Student: The target is a stress-response A/B barrel domain-containing protein from Bacteroidota: MIHHIVMFKLSDTENRALKEHNKRELKKRLEALPPKIDVIRSMEVGINVKESPRAFDVVLVSTFDNLDDLETYRVHPAHQEVVSYVGQIREQTASVDYEM

Our starting design is a 66-residue minibinder: QSSSSSESLREIELRFARNMLGRFEIFAEIVNRALRGDEEAEAALEALKEKYPDIYEEYMELLETI

The predicted pose of the binder on its target:
Amino acid sequence: MIHHIVMFKLSDTENRALKEHNKRELKKRLEALPPKIDVIRSMEVGINVKESPRAFDVVLVSTFDNLDDLETYRVHPAHQEVVSYVGQIREQTASVDYEM
Amino acid sequence: QSSSSSESLREIELRFARNMLGRFEIFAEIVNRALRGDEEAEAALEALKEKYPDIYEEYMELLETI
Repeated sequence: MIHHIVMFKLSDTENRALKEHNKRELKKRLEALPPKIDVIRSMEVGINVKESPRAFDVVLVSTFDNLDDLETYRVHPAHQEVVSYVGQIREQTASVDYEM
Repeated sequence: QSSSSSESLREIELRFARNMLGRFEIFAEIVNRALRGDEEAEAALEALKEKYPDIYEEYMELLETI
């Protein structure tokens, strides 16, 4: 079992409502992936509720059977649409992939 | 060099150069076409990697990370 964990820090904007919209939109787009990508065993998306200078804004917590399935997810067209959206709105991303 | 119905390498490169805001969407299209065996998309991906290495690496790093 592969655990794929990603944290997203979104770019600051002049419009605080736009940043909050982008968090919800990212969550919505990520949560739409499991019906489209059958190698996703589980996926949970959280929006940070505690503001701090080091906090990220959104977390993805997902699982896959193996690294080959993670690669299938990575290059999947539906995932690449999310990658394109993230490229427009993120300041920083960080990830950990681990086996349990 | 006549092109059939699909977008040629040169057309992809021109669209990429002109569309600074949509470059990641163009990469997504090209990668998906290349995975399906589209030779023009494969050539475009290599050409864009050579001409725009920073943007190419940014997309591939993000694709690998998320």

Where do they meet?

Tutor: All structures and outcomes here are computed predictions, not measurements. The binder's second and fourth helices lie against the target's helical stretch from Tyr73 to Gln88 and its loop residue Arg90. The binder's terminal Ile66 reaches target strands bearing His4, Val6, Phe8 and Thr93.

Student: Each round builds on the best design so far, the baseline. Would proline in place of Leu35, alanine in place of Tyr59 and arginine in place of Glu64 give a firmer predicted hold?

Tutor: No, far weaker, with no reliable pose. In the baseline, second-helix Leu35 touches target Val75, while fourth-helix Tyr59 hydrogen-bonds to target Gln80 and Glu64 forms a salt bridge with target Arg74. Helix disruption, a lost bond or charge repulsion could each contribute.

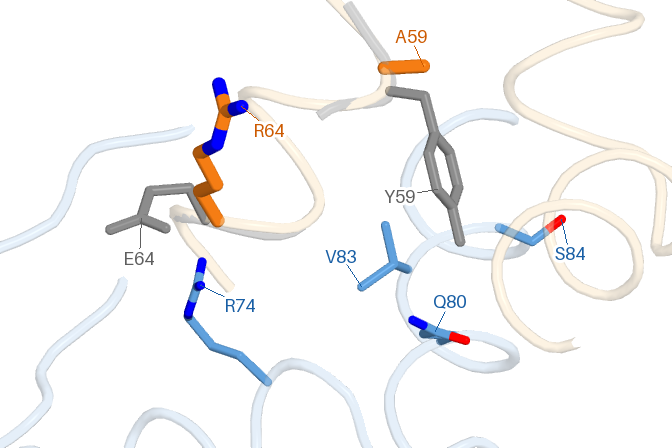
Arginine at 64 and alanine at 59 near target Arg74 and Gln80, with old side chains gray, new ones orange and target residues blue. The close-ups each come from a single predicted structure, whose polar contacts are dashed; a bond that most other predictions lack is treated as absent in the text.

Student: If we introduce methionine in place of Phe24, isoleucine in place of Glu58 and phenylalanine in place of Leu63, should we expect improvement?

Tutor: No, expect a decline. Second-helix Met24 preserves the contacts with target Ser84 and Gly87, and fourth-helix Phe63 adds target Val75. But Ile58 cannot form the salt bridge to target Arg90, and Tyr59 loses its hydrogen bond, perhaps outweighing the added packing.

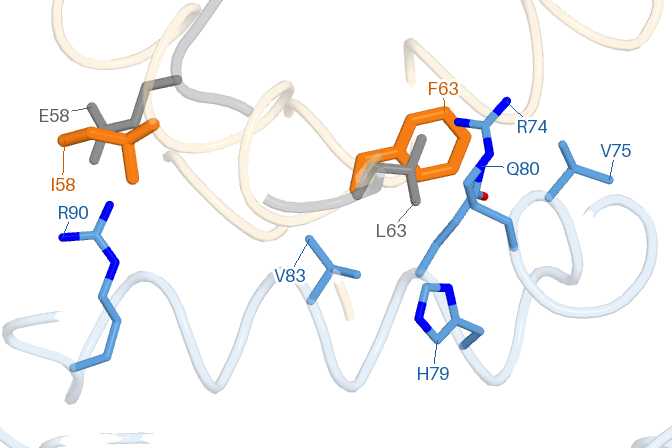
Phenylalanine at 63 and isoleucine at 58 with target Arg74, Gln80 and Arg90.

Student: With only glutamate in place of Leu63, is the binder predicted to be less sticky?

Tutor: No, stickier, and this becomes the baseline. Leucine merely rests against target Arg74 and Gln80. Glutamate forms a salt bridge with Arg74 and packs against target Val83, suggesting this spot rewards a negative charge on a fairly long arm.

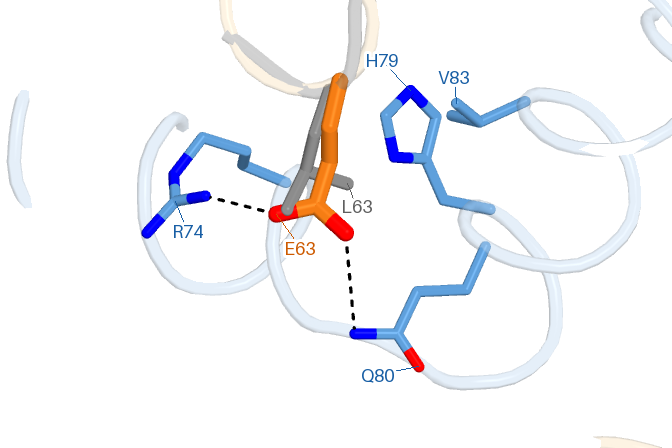
Glutamate at 63 with target Arg74, Gln80 and Val83.

Student: Would leucine in place of each of Ala28, Asn32 and Glu63 tighten the modelled grip?

Tutor: No, it loosens greatly, and no pose is trustworthy. Leucine cannot supply Glu63's salt bridge or second-helix Asn32's hydrogen bond to target Ser84. It may also crowd target Gly87, which Ala28 touches.

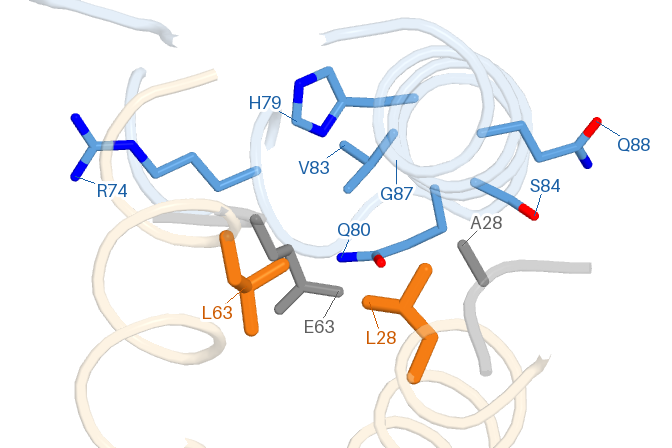
Leucines at 63 and 28 with target Arg74, Ser84 and Gly87.

Student: Should we expect gains from phenylalanine in place of both Arg18 and Glu63, plus glutamate in place of Thr65?

Tutor: No, expect a steep decline. First-helix position 18 makes no lasting target contact. Glu65 gains hydrogen bonds to target Thr93 and Ser95, which threonine only grazes, but Phe63 gives up the salt bridge, possibly the costlier change.

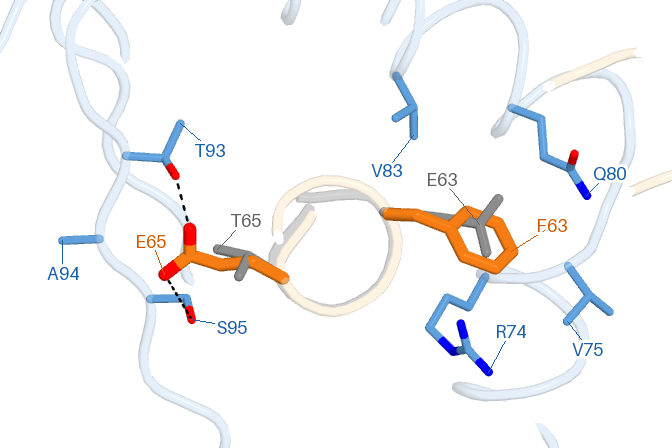
Phenylalanine at 63 and glutamate at 65 with target Arg74, Thr93 and Ser95.

Student: Does predicted stickiness fall with threonine in place of Asn32, valine in place of Ala34 and tyrosine in place of Leu35?

Tutor: No, it rises, and all three carry forward. The second helix's contacts shift: position 32 moves from target Ser84 to Pro77, and position 35 from target Gln80 and Glu81 to Val75. Tyrosine's hydroxyl also allows a hydrogen bond to target Arg74. Val34 makes no stable contact. The credit belongs to the set.

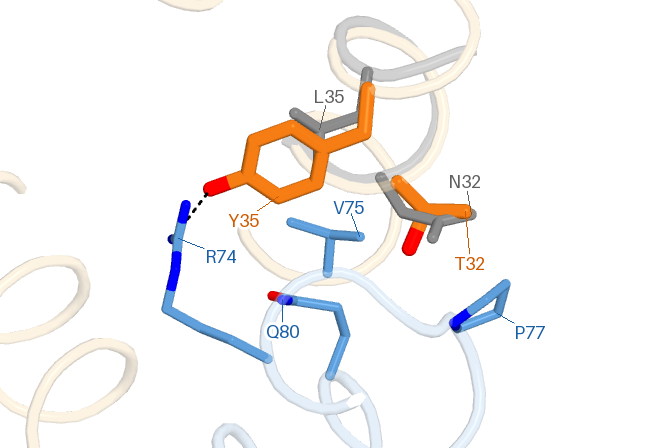
Tyrosine at 35 and threonine at 32 with target Arg74, Val75 and Pro77, the old binder overlaid on the new pose.

Student: Would valine in place of Tyr59 hold more firmly in the prediction?

Tutor: No, much less firmly. Tyrosine hydrogen-bonds to target Gln80 and lies against Val83, whereas valine hardly reaches either. This lone mutation suggests that the ring's reach, its hydroxyl or both matter greatly.

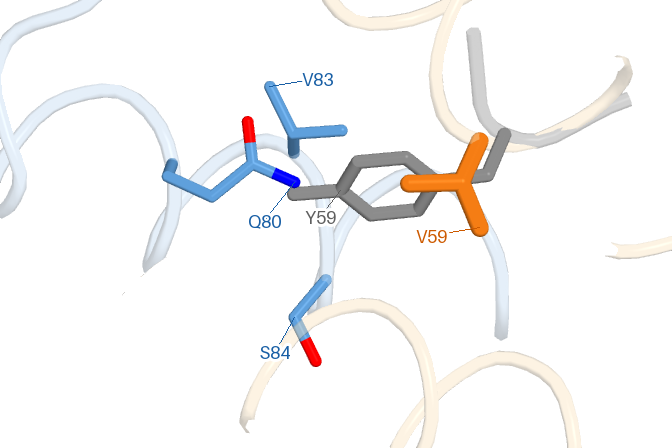
Valine at 59 with target Gln80 and Val83.

Student: Should arginine in place of Glu25, valine in place of Ala28 and phenylalanine in place of Tyr59 improve things?

Tutor: No, expect a large decline, without a dependable pose. In the baseline, Glu25 makes a backbone hydrogen bond with target Ser84, and Ala28 sits against target Gln80. Phenylalanine lacks the hydroxyl for bonding to Gln80, but its companions could also be responsible.

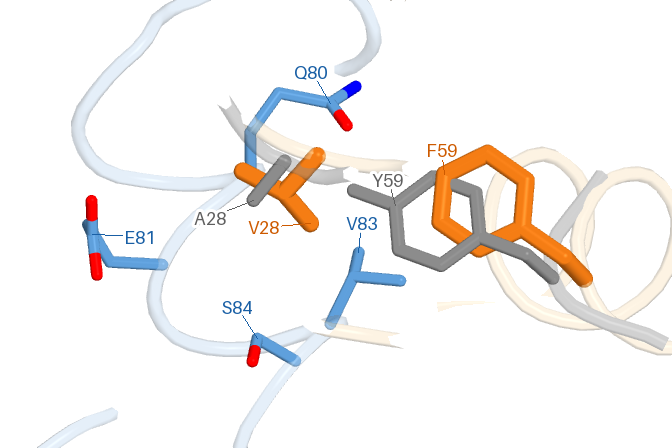
Valine at 28 and phenylalanine at 59 with target Gln80 and Val83.

Student: Is the modelled binder less sticky with histidine in place of Tyr59, glycine in place of Glu63 and asparagine in place of Glu64?

Tutor: Yes, far less, and its placement is uncertain. Both salt bridges to target Arg74 are removed, histidine may fall short of target Gln80, and glycine tends to destabilize helices.

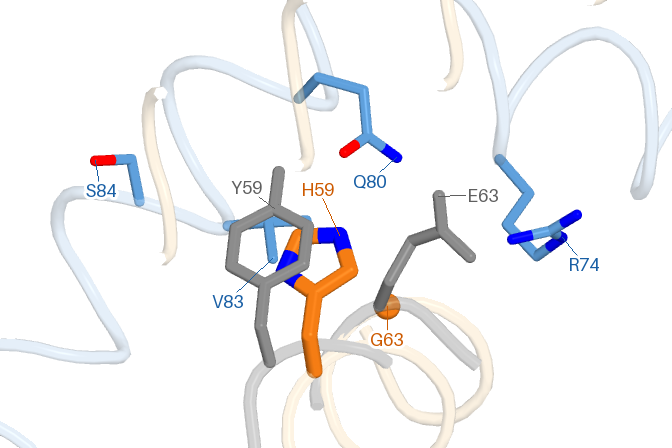
Glycine at 63 and histidine at 59 with target Arg74 and Gln80.

Student: Would serine in place of Glu63 strengthen the predicted hold?

Tutor: No, it weakens. Serine still hydrogen-bonds to target Arg74 and Gln80, but loses the salt bridge and the packing against those two and Val83. Polarity alone seems not to replace charge and length.

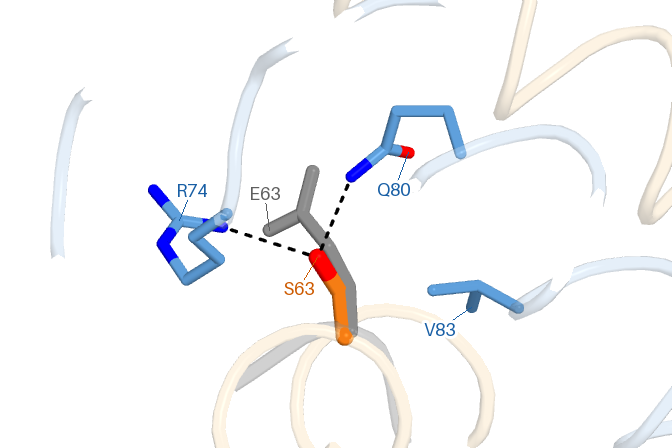
Serine at 63 with target Arg74, Gln80 and Val83.

Student: If we introduce methionine in place of Val31, should we expect improvement?

Tutor: Yes, improvement is expected, and it joins the baseline. Both side chains only brush target Gln80 from the second helix, so the contacts don't explain the gain.

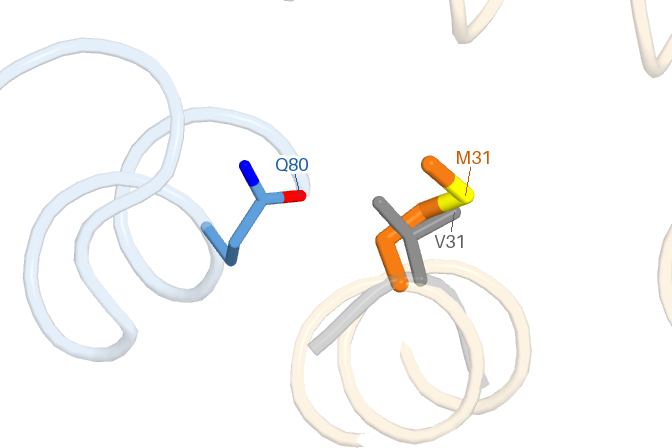
Methionine at 31 beside target Gln80.

Student: Do leucine in place of Glu13, valine in place of Ile30 and isoleucine in place of Leu48 reduce predicted stickiness?

Tutor: No, they increase it, and all are kept. These positions, in the first three helices, make no steady target contact before or after. Any benefit is presumably indirect, perhaps through the binder's fold.

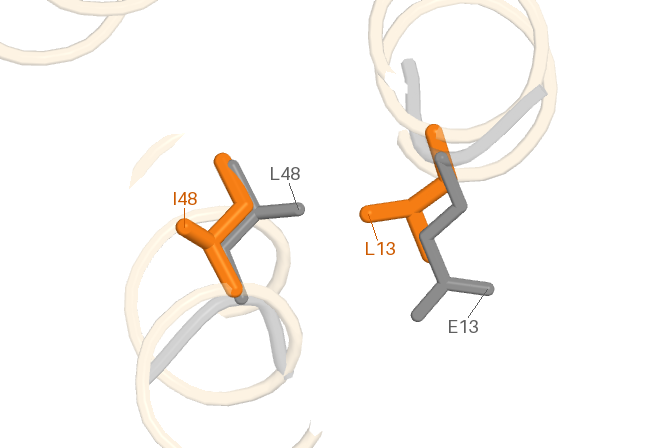
Leucine at 13 and isoleucine at 48, with no target residue close enough to draw.

Student: Would valine in place of Met31, glutamate in place of Tyr35 and leucine in place of Glu63 firm up the modelled grip?

Tutor: No, it slackens greatly. Val31 packs against target Gln80, but target Arg74 loses both Tyr35's hydrogen bond and Glu63's salt bridge, and Leu63 cannot bond to Gln80. Those polar losses plausibly dominate.

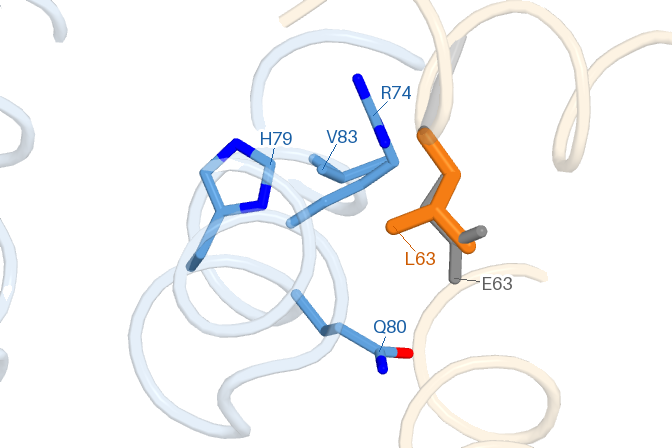
Leucine at 63 with target Arg74, Gln80 and Val83.

Student: Should we expect improvement from leucine in place of Phe24?

Tutor: No, expect no meaningful change, so phenylalanine stays. Leucine still covers target Ser84 and Gly87 and adds Gln88, though the backbone bond to Ser84 goes. An aromatic ring appears optional here.

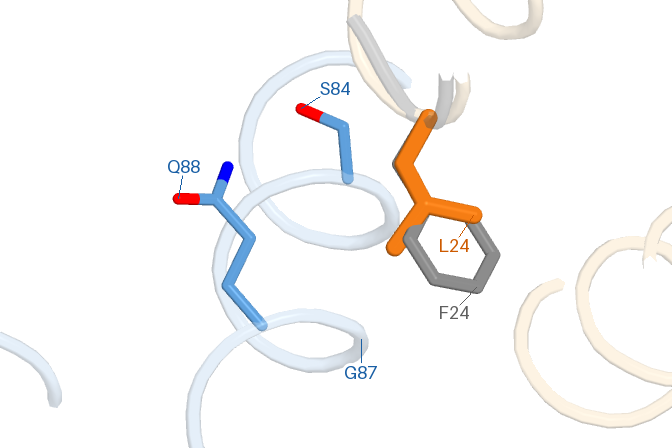
Leucine at 24 with target Ser84, Gly87 and Gln88.

Student: With proline in place of Met20 and aspartate in place of both Glu25 and Glu58, is the binder predicted to be less sticky?

Tutor: No, stickier, and all three enter the baseline. Pro20 sits in a loop, without steady target contact. The shorter Asp25 adds a hydrogen bond to target Ser84 alongside the backbone one, which may help. Asp58 loses the salt bridge to target Arg90, so that pairing looks dispensable.

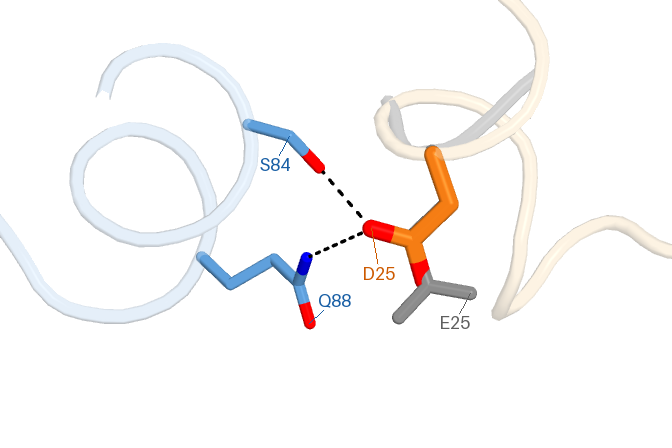
Aspartate at 25 with target Ser84 and Gln88.

Student: Would tyrosine in place of Ala28, histidine in place of Arg36 and methionine in place of Tyr59 give a firmer computed hold?

Tutor: No, a much weaker one. Tyr28 spreads from target Gln80 onto Glu81 and Ser84, and position 36 skims target Pro77 either way. Met59, however, loses the hydrogen bonds to Gln80, and Tyr35 loses its bond to target Arg74. Extra bulk apparently fails to compensate.

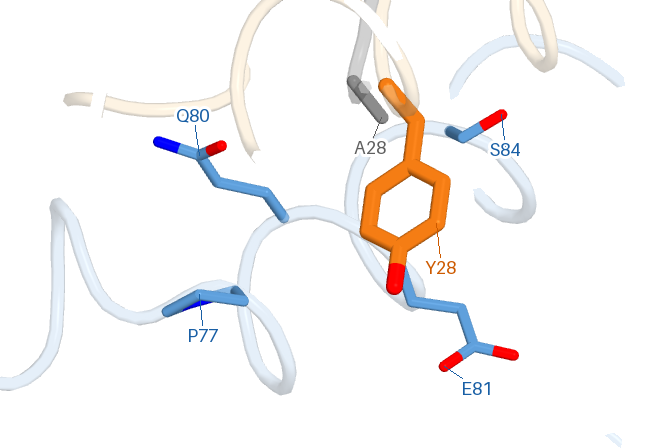
Tyrosine at 28 with target Gln80, Glu81 and Ser84.

Student: Should glutamate in place of Asp58, lysine in place of Glu63 and valine in place of Ile66 improve the binder?

Tutor: No, expect a large decline. Glu58 regains the salt bridge to target Arg90, but Lys63 puts a positive charge beside target Arg74 in place of a salt bridge. Val66 keeps its backbone bonds yet no longer reaches target Val6 or Thr93. Either loss could matter.

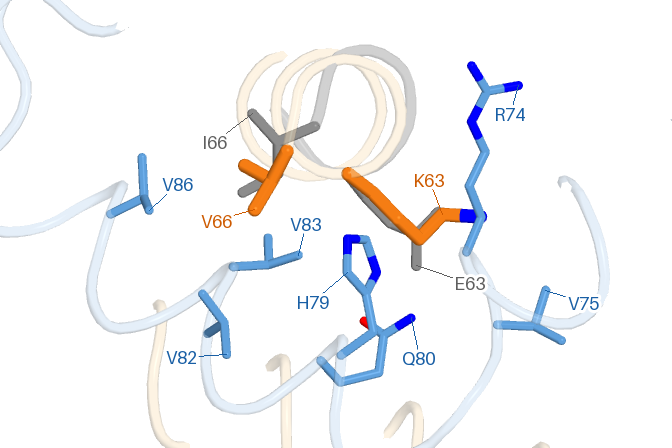
Valine at 66 and lysine at 63 with target Arg74, Val82 and Val86.

Student: Which design comes out best overall?

Tutor: The one completed by Pro20, Asp25 and Asp58, predicted to be far better than the start, with a confidently modelled interface: QSSSSSESLREILLRFARNPLGRFDIFAEVMTRVYRGDEEAEAALEAIKEKYPDIYEDYMELEETI

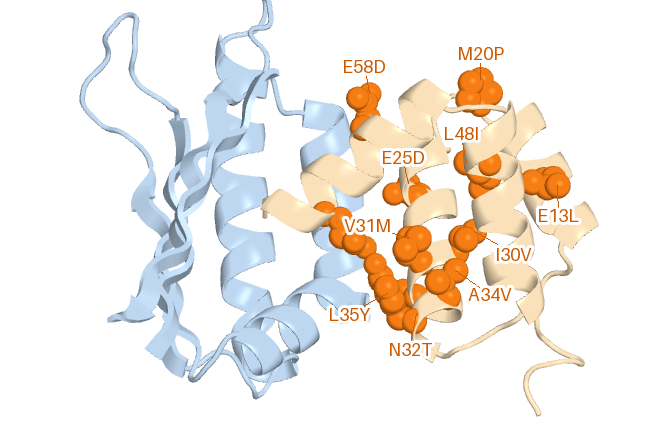
The final complex, target pale blue and binder pale orange, with side chains that differ from the start as orange spheres.

Student: So what does this target want?

Tutor: The predictions most clearly favor tyrosine at binder position 59, bonding to target Gln80 and covering Val83, and glutamate at 63, pairing with target Arg74. Glu64 and Tyr35 also engage Arg74, while Asp25 bonds to target Ser84, though none is tested alone. Methionine is preferred at 31, and either phenylalanine or leucine suits 24.

Binder Leu62 and Ile66 supply hydrophobic packing around target Val83 and Val86, with Ile66 also reaching Phe8 and making backbone bonds to target His4, Tyr73 and His79.

The predictions discourage replacing Tyr59 or Glu63. On weaker evidence, from combined mutations, they also disfavor positive charges facing target Arg74, proline at binder position 35 and anything larger than alanine at 28.